Researcher: A lone tryptophan sits in a helix of our target, a stretch of 3-alpha-hydroxysteroid dehydrogenase from Actinomycetes.

The target sequence is: MGRVSGKVALISGAARGMGASHARLLASEGAQVVLGDVLDDEGRAVADELGAACRYVHLDVTDADHWAAAVDTALSAFGQLNVLVNNAGIVYRRTLRNLEP

The starting 63-residue minibinder is: MKVIVKSLEEALKASKNYKIIIVDGPKDSELDKFKEKLPNYSVYYVENKEGKVIVILLKKDSQ

How do they meet?

Modeller: Binder strand residues I22, V46, I54 and I56 gather around that tryptophan, target W67, while their neighbours cover more of its helix and an adjacent strand. All structures and binding effects here are computed, and would need experiments to confirm them. Each candidate is built on the incumbent, the best design so far.

Researcher: Does the candidate with I22V, Y45R, V46M and E47K bind more tightly than the starting design?

Modeller: No; predicted binding is weaker. The shorter V22 no longer reaches target W67. On the binder's third strand, R45 gives up target L99 and K47 leaves target Y92, although M46 keeps its partners and adds target N86. Lost packing probably outweighs that addition, and the start remains the incumbent.

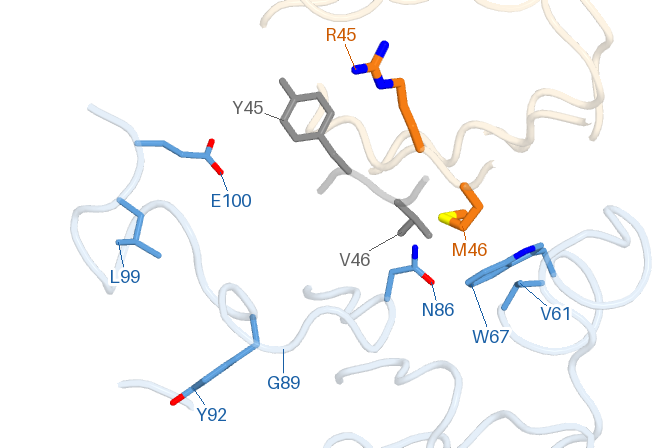
V46M and Y45R near target V61, W67 and L99, with old side chains gray, new ones orange and target residues blue. Each close-up shows one of several predicted models, with close polar atoms joined by dashes; only those that persist from model to model count as bonds in the text.

Researcher: Do D32H, Y44I and I54L strengthen or weaken the complex?

Modeller: Neither, in the prediction, so they are not kept. H32 loses a hydrogen bond to target N98, while I44 holds target L84 and adds N86. L54 still covers target T62, A64 and W67, suggesting that a similarly sized hydrophobic side chain is tolerated there.

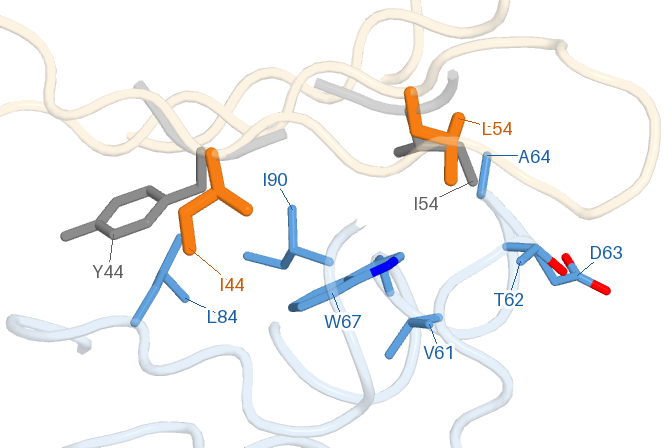
I54L and Y44I with target T62, A64, W67 and L84.

Researcher: With I20R, N40D, N48D and V53I, would you call the result a stronger or weaker binder?

Modeller: Far weaker, as modelled. No reliable binding arrangement emerges, so the new contacts are unknown. Binder I20 lies against target V71, L75 and L81, and a charge in that oily patch is a plausible culprit, though the other edits may contribute.

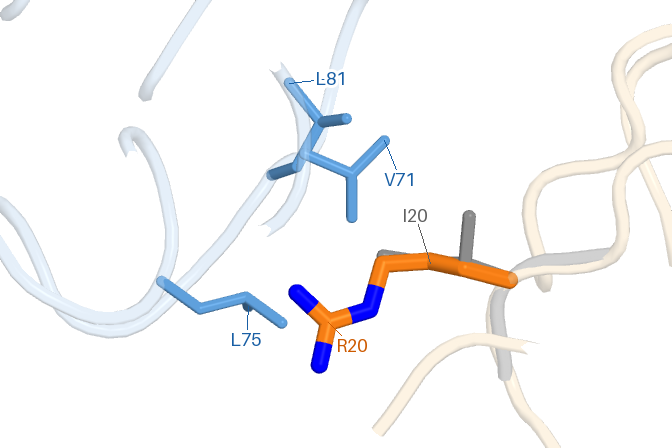
I20R, laid onto the earlier design's pose, beside target V71, L75 and L81.

Researcher: Would I regret ordering I4M, E47Y and I54H, binding-wise?

Modeller: Probably; predicted binding gets much worse. H54 hydrogen-bonds to the backbone of target T62 but leaves W67, and M4 loses target A68. Y47 stays against target Y92. The new polar bond seems a poor exchange for nonpolar packing along the helix.

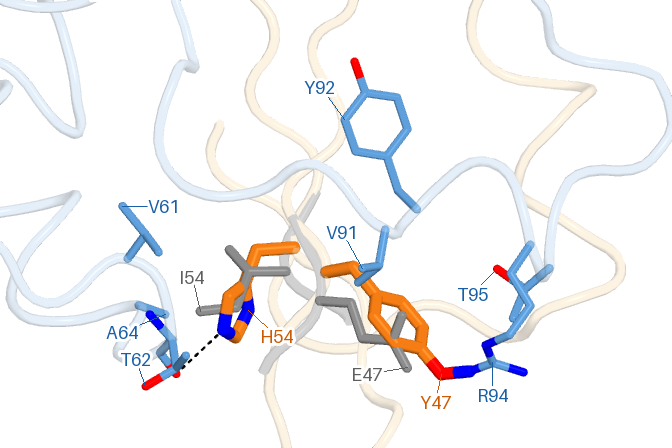
E47Y and I54H with target T62, A64 and Y92.

Researcher: Are Y45L, I56T and L58Y expected to increase affinity?

Modeller: No; a large decrease is expected. The small, polar T56 only grazes target W67 and L84, and L45 loses target L99. Y58 hydrogen-bonds to the target backbone at L81 and N82, and the binder moves. The fourth strand's hydrophobic fit may be disrupted.

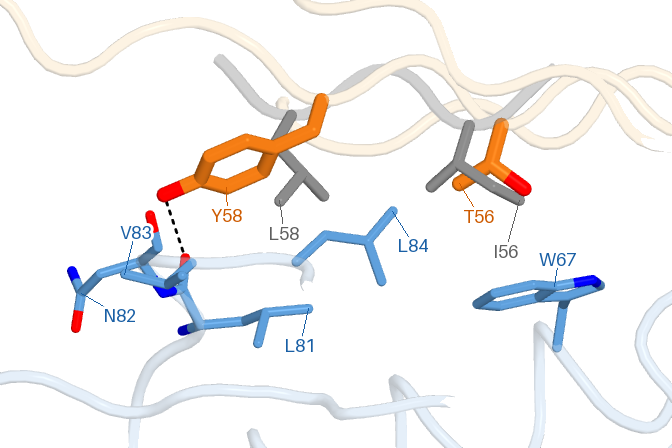
L58Y and I56T with target W67, L81, N82 and L84.

Researcher: I'm planning to introduce K2R, D28R and V46T. What happens to binding?

Modeller: Computed binding stays put, and so does the incumbent. R2 preserves the salt bridge to target D72, and position 28 remains off the interface. T46, shaped much like valine, keeps target V61 and W67 and adds a hydrogen bond to the V61 backbone, without evident net benefit.

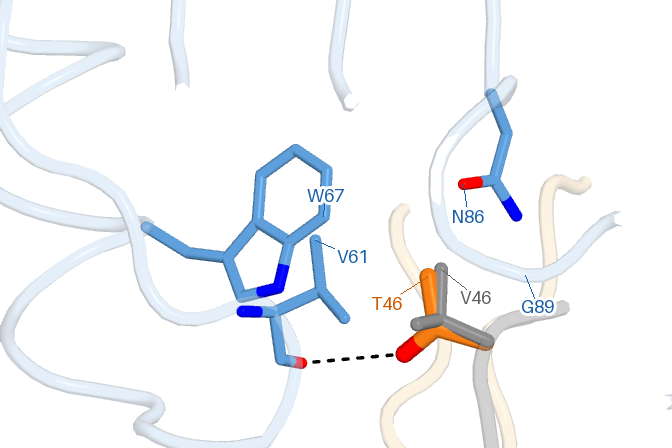
V46T beside target V61 and W67.

Researcher: Does the M1V, K2S and I4E candidate bind more tightly than the incumbent?

Modeller: No; it is predicted to bind far more weakly. V1 scarcely reaches target L75. S2 trades the salt bridge with target D72 for a hydrogen bond and loses target A68 and V71. E4 replaces nonpolar packing with a negative charge near target D65, which probably repels it.

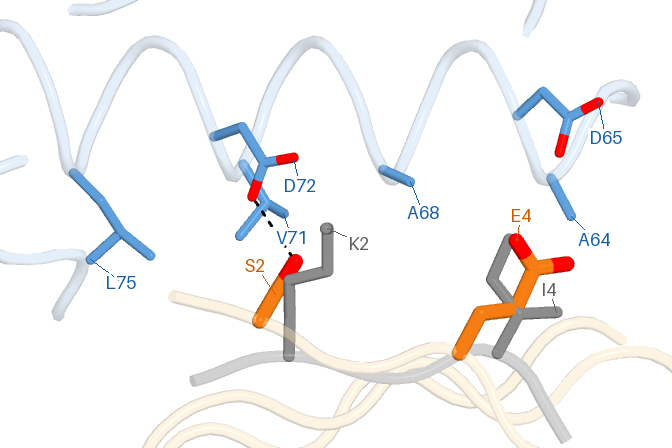
K2S and I4E with target D65, A68, V71 and D72.

Researcher: Do D24T, Y44R, Y45M and E47M strengthen or weaken the complex?

Modeller: They weaken it in the model. R44 and M47 retain target L84 and Y92 respectively, but T24 only brushes target A64, and M45 has little hold on target L99. Binder I4 and V46 also lose contacts with the helix, so the cost may be spread across several positions.

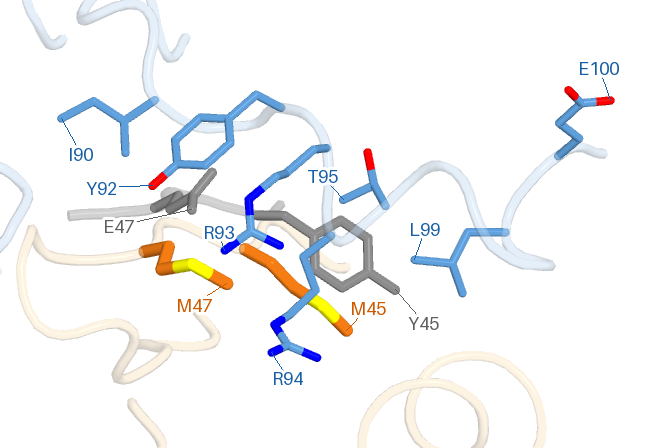
E47M and Y45M near target Y92 and L99.

Researcher: Would E9K, N48D, V53P and I56V make a stronger or weaker binder?

Modeller: Much weaker, by prediction. V56 keeps target L84 but loses W67, as does binder I54. D48 loosens from target T62, and K9 stays off the interface. P53 still meets target Y92, though proline may distort its strand. A new salt bridge from binder K49 to target D60 apparently cannot compensate.

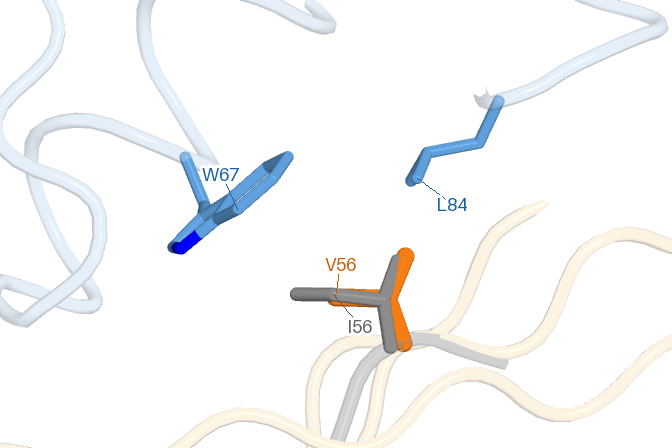
I56V beside target W67 and L84.

Researcher: Is a candidate with K2R, S42M, K49P and E50N something I'd regret ordering?

Modeller: No, it improves predicted binding and becomes the incumbent. R2 keeps the salt bridge to target D72, M42 and P49 make no lasting contact, and N50 just grazes target T62. The binder resettles, bringing its K19 and L58 onto target L75 and its I20 onto target D72, while losing some packing, including I22 against target W67. The new seating may help, but the contacts single out no edit.

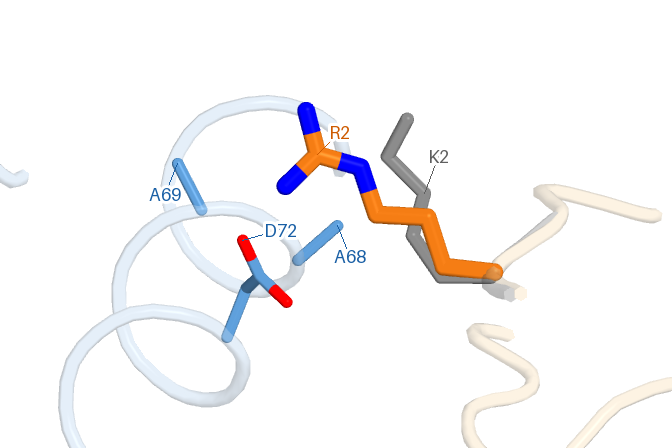
K2R near target A68 and D72, with the old binder laid onto the new pose.

Researcher: Are M1S, Y44F and N48A expected to raise affinity over this incumbent?

Modeller: Yes, an increase is expected, and all three carry forward. Where Y44 meets only target L84, F44 lies along target L81, N82, V83 and L84. A48 gives up a hydrogen bond to the target V61 backbone but stays against V61 and T62, and position 1 is out of contact either way. Binder E47 gains a backbone hydrogen bond to target N86, and binder K52 bonds to the target T62 backbone. Trimming polar groups may allow a closer fit, though no edit is tested alone.

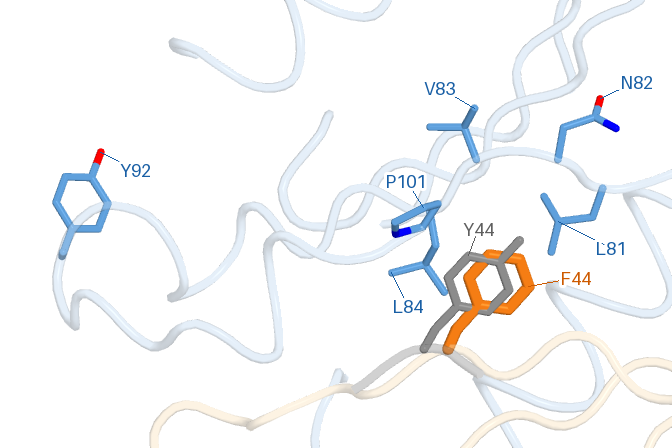
Y44F with target L81, N82, V83 and L84.

Researcher: Suppose I introduce R2I, K35N, M42Y and N50T. What happens to binding?

Modeller: Predicted binding decreases. I2 still touches target A68 and D72 but cannot pair with the acid, and N35 loses the salt bridge that K35 makes to target E100. Y42 sits clear of the target, and T50 loosens from target T62. The lost charge pairs are a likely cause.

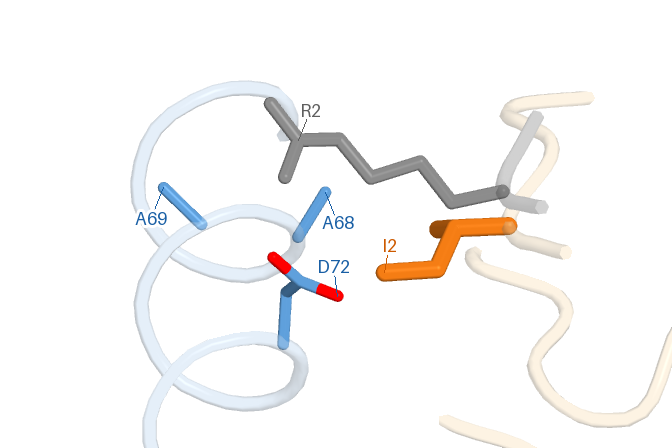
R2I beside target A68 and D72.

Researcher: Does the N50D, I54V and L58I candidate bind more tightly than the incumbent?

Modeller: No; modelled binding is far weaker. V54 keeps target W67 but loses T62, which binder D50 now hardly reaches. I58 switches from target L75 to V71 and L81. Even among hydrophobic residues, length and branching may matter on this strand.

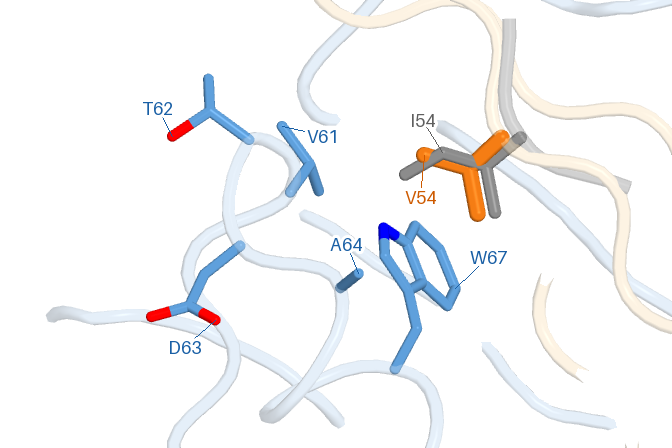
I54V with target T62 and W67.

Researcher: Do D24L, E47Y, I54N and L58Y strengthen or weaken the complex?

Modeller: They are predicted to weaken it greatly. The binder cannot be placed with confidence, so any explanation is tentative. In the incumbent, I54 covers target T62 and W67, and L58 meets target L75. Polar asparagine and bulky tyrosine may suit those spots poorly.

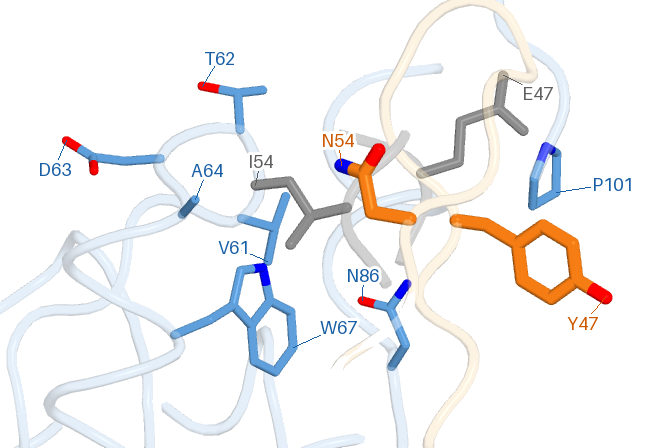
E47Y and I54N with target T62, W67 and N86.

Researcher: If I4V, E47P and I56T were made, would the binder be stronger or weaker?

Modeller: Far weaker, the model predicts. V4 only skims the target helix, and T56 loses target W67. P47 touches target R93 but forfeits the backbone hydrogen bond to target N86, perhaps because proline constrains the strand and lacks an amide hydrogen. Shortening binder I56 again accompanies a large loss.

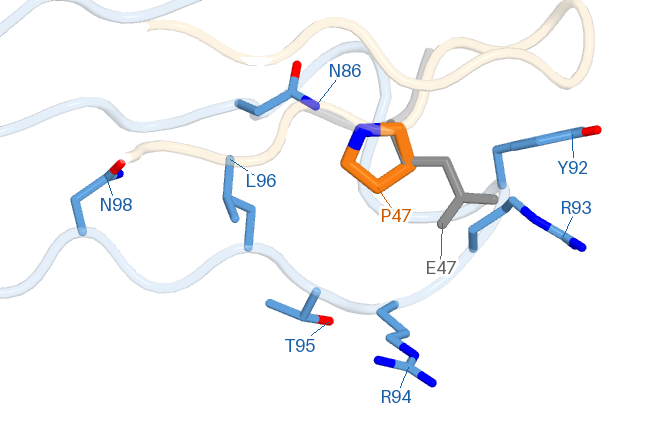
E47P near target N86 and R93.

Researcher: Would I regret ordering L31W, P49F and L58W?

Modeller: Probably; computed binding gets much worse. W31 finds no partner, and F49 loses target V61. W58 leaves target L75 for L81, N82 and L84, hydrogen-bonding to the L81 backbone. The binder shifts, and its K19 and I20 also leave target L75. The large ring may gain its contacts at its neighbours' expense.

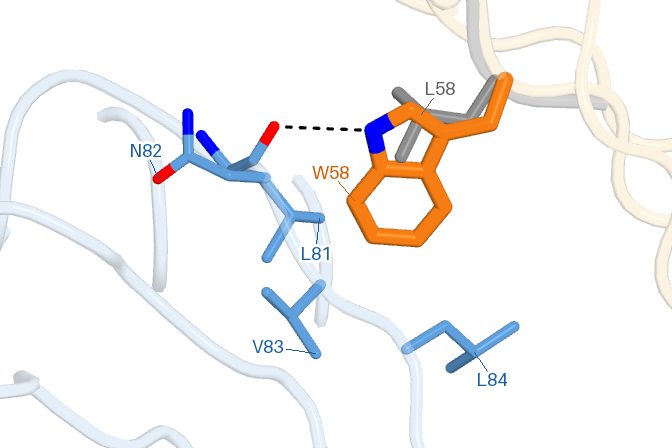
L58W near target L81, N82 and L84, with the old binder laid onto the new pose.

Researcher: Are E9A, D32E and S62L expected to increase affinity?

Modeller: No; essentially no change is expected. None of these binder positions holds a stable contact with the target before or after, which probably explains it. The incumbent stays.

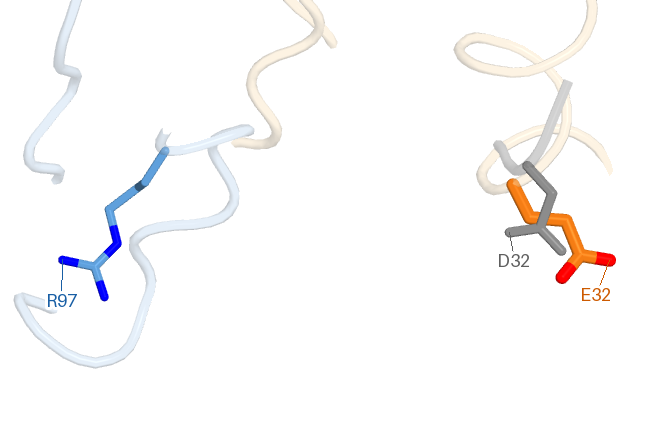
D32E with target R97.

Researcher: Which design comes out best overall?

Modeller: The one carrying M1S, K2R, S42M, Y44F, N48A, K49P and E50N. It is predicted to bind far better than the start, with moderate confidence in its interface.

Its sequence is: SRVIVKSLEEALKASKNYKIIIVDGPKDSELDKFKEKLPNYMVFYVEAPNGKVIVILLKKDSQ

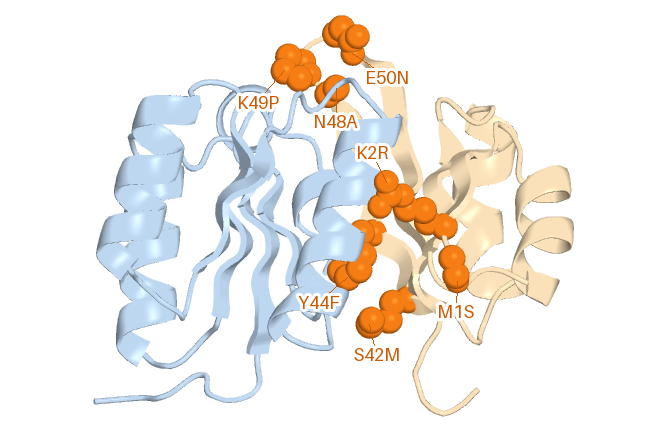
The whole final complex, with the target pale blue, the binder pale orange and side chains that differ from the start as orange spheres.

Researcher: So what does this target want from a binder?

Modeller: Because the edits come in groups, individual preferences are inferences. The predictions favor medium-sized aliphatic side chains around target W67, supplied by binder V46, I54 and I56, with threonine at 46 and leucine at 54 apparently tolerated. Binder I4, I20, I22 and L58 extend that nonpolar cover along the target helix from A64 to L75.

Around this core, they favor a positive charge at binder position 2 for target D72, and perhaps at 35 for target E100. They also favor phenylalanine at 44 against target L81 through L84, compact residues at 48 and 49 beside target V61, and a backbone at 47 able to bond with target N86.

They disfavor charge at binder position 20, an acid at 4 near target D65, shorter or polar residues at 54 and 56, and aromatic rings or altered branching at 58. New hydrogen bonds do not appear to repay the loss of that hydrophobic fit.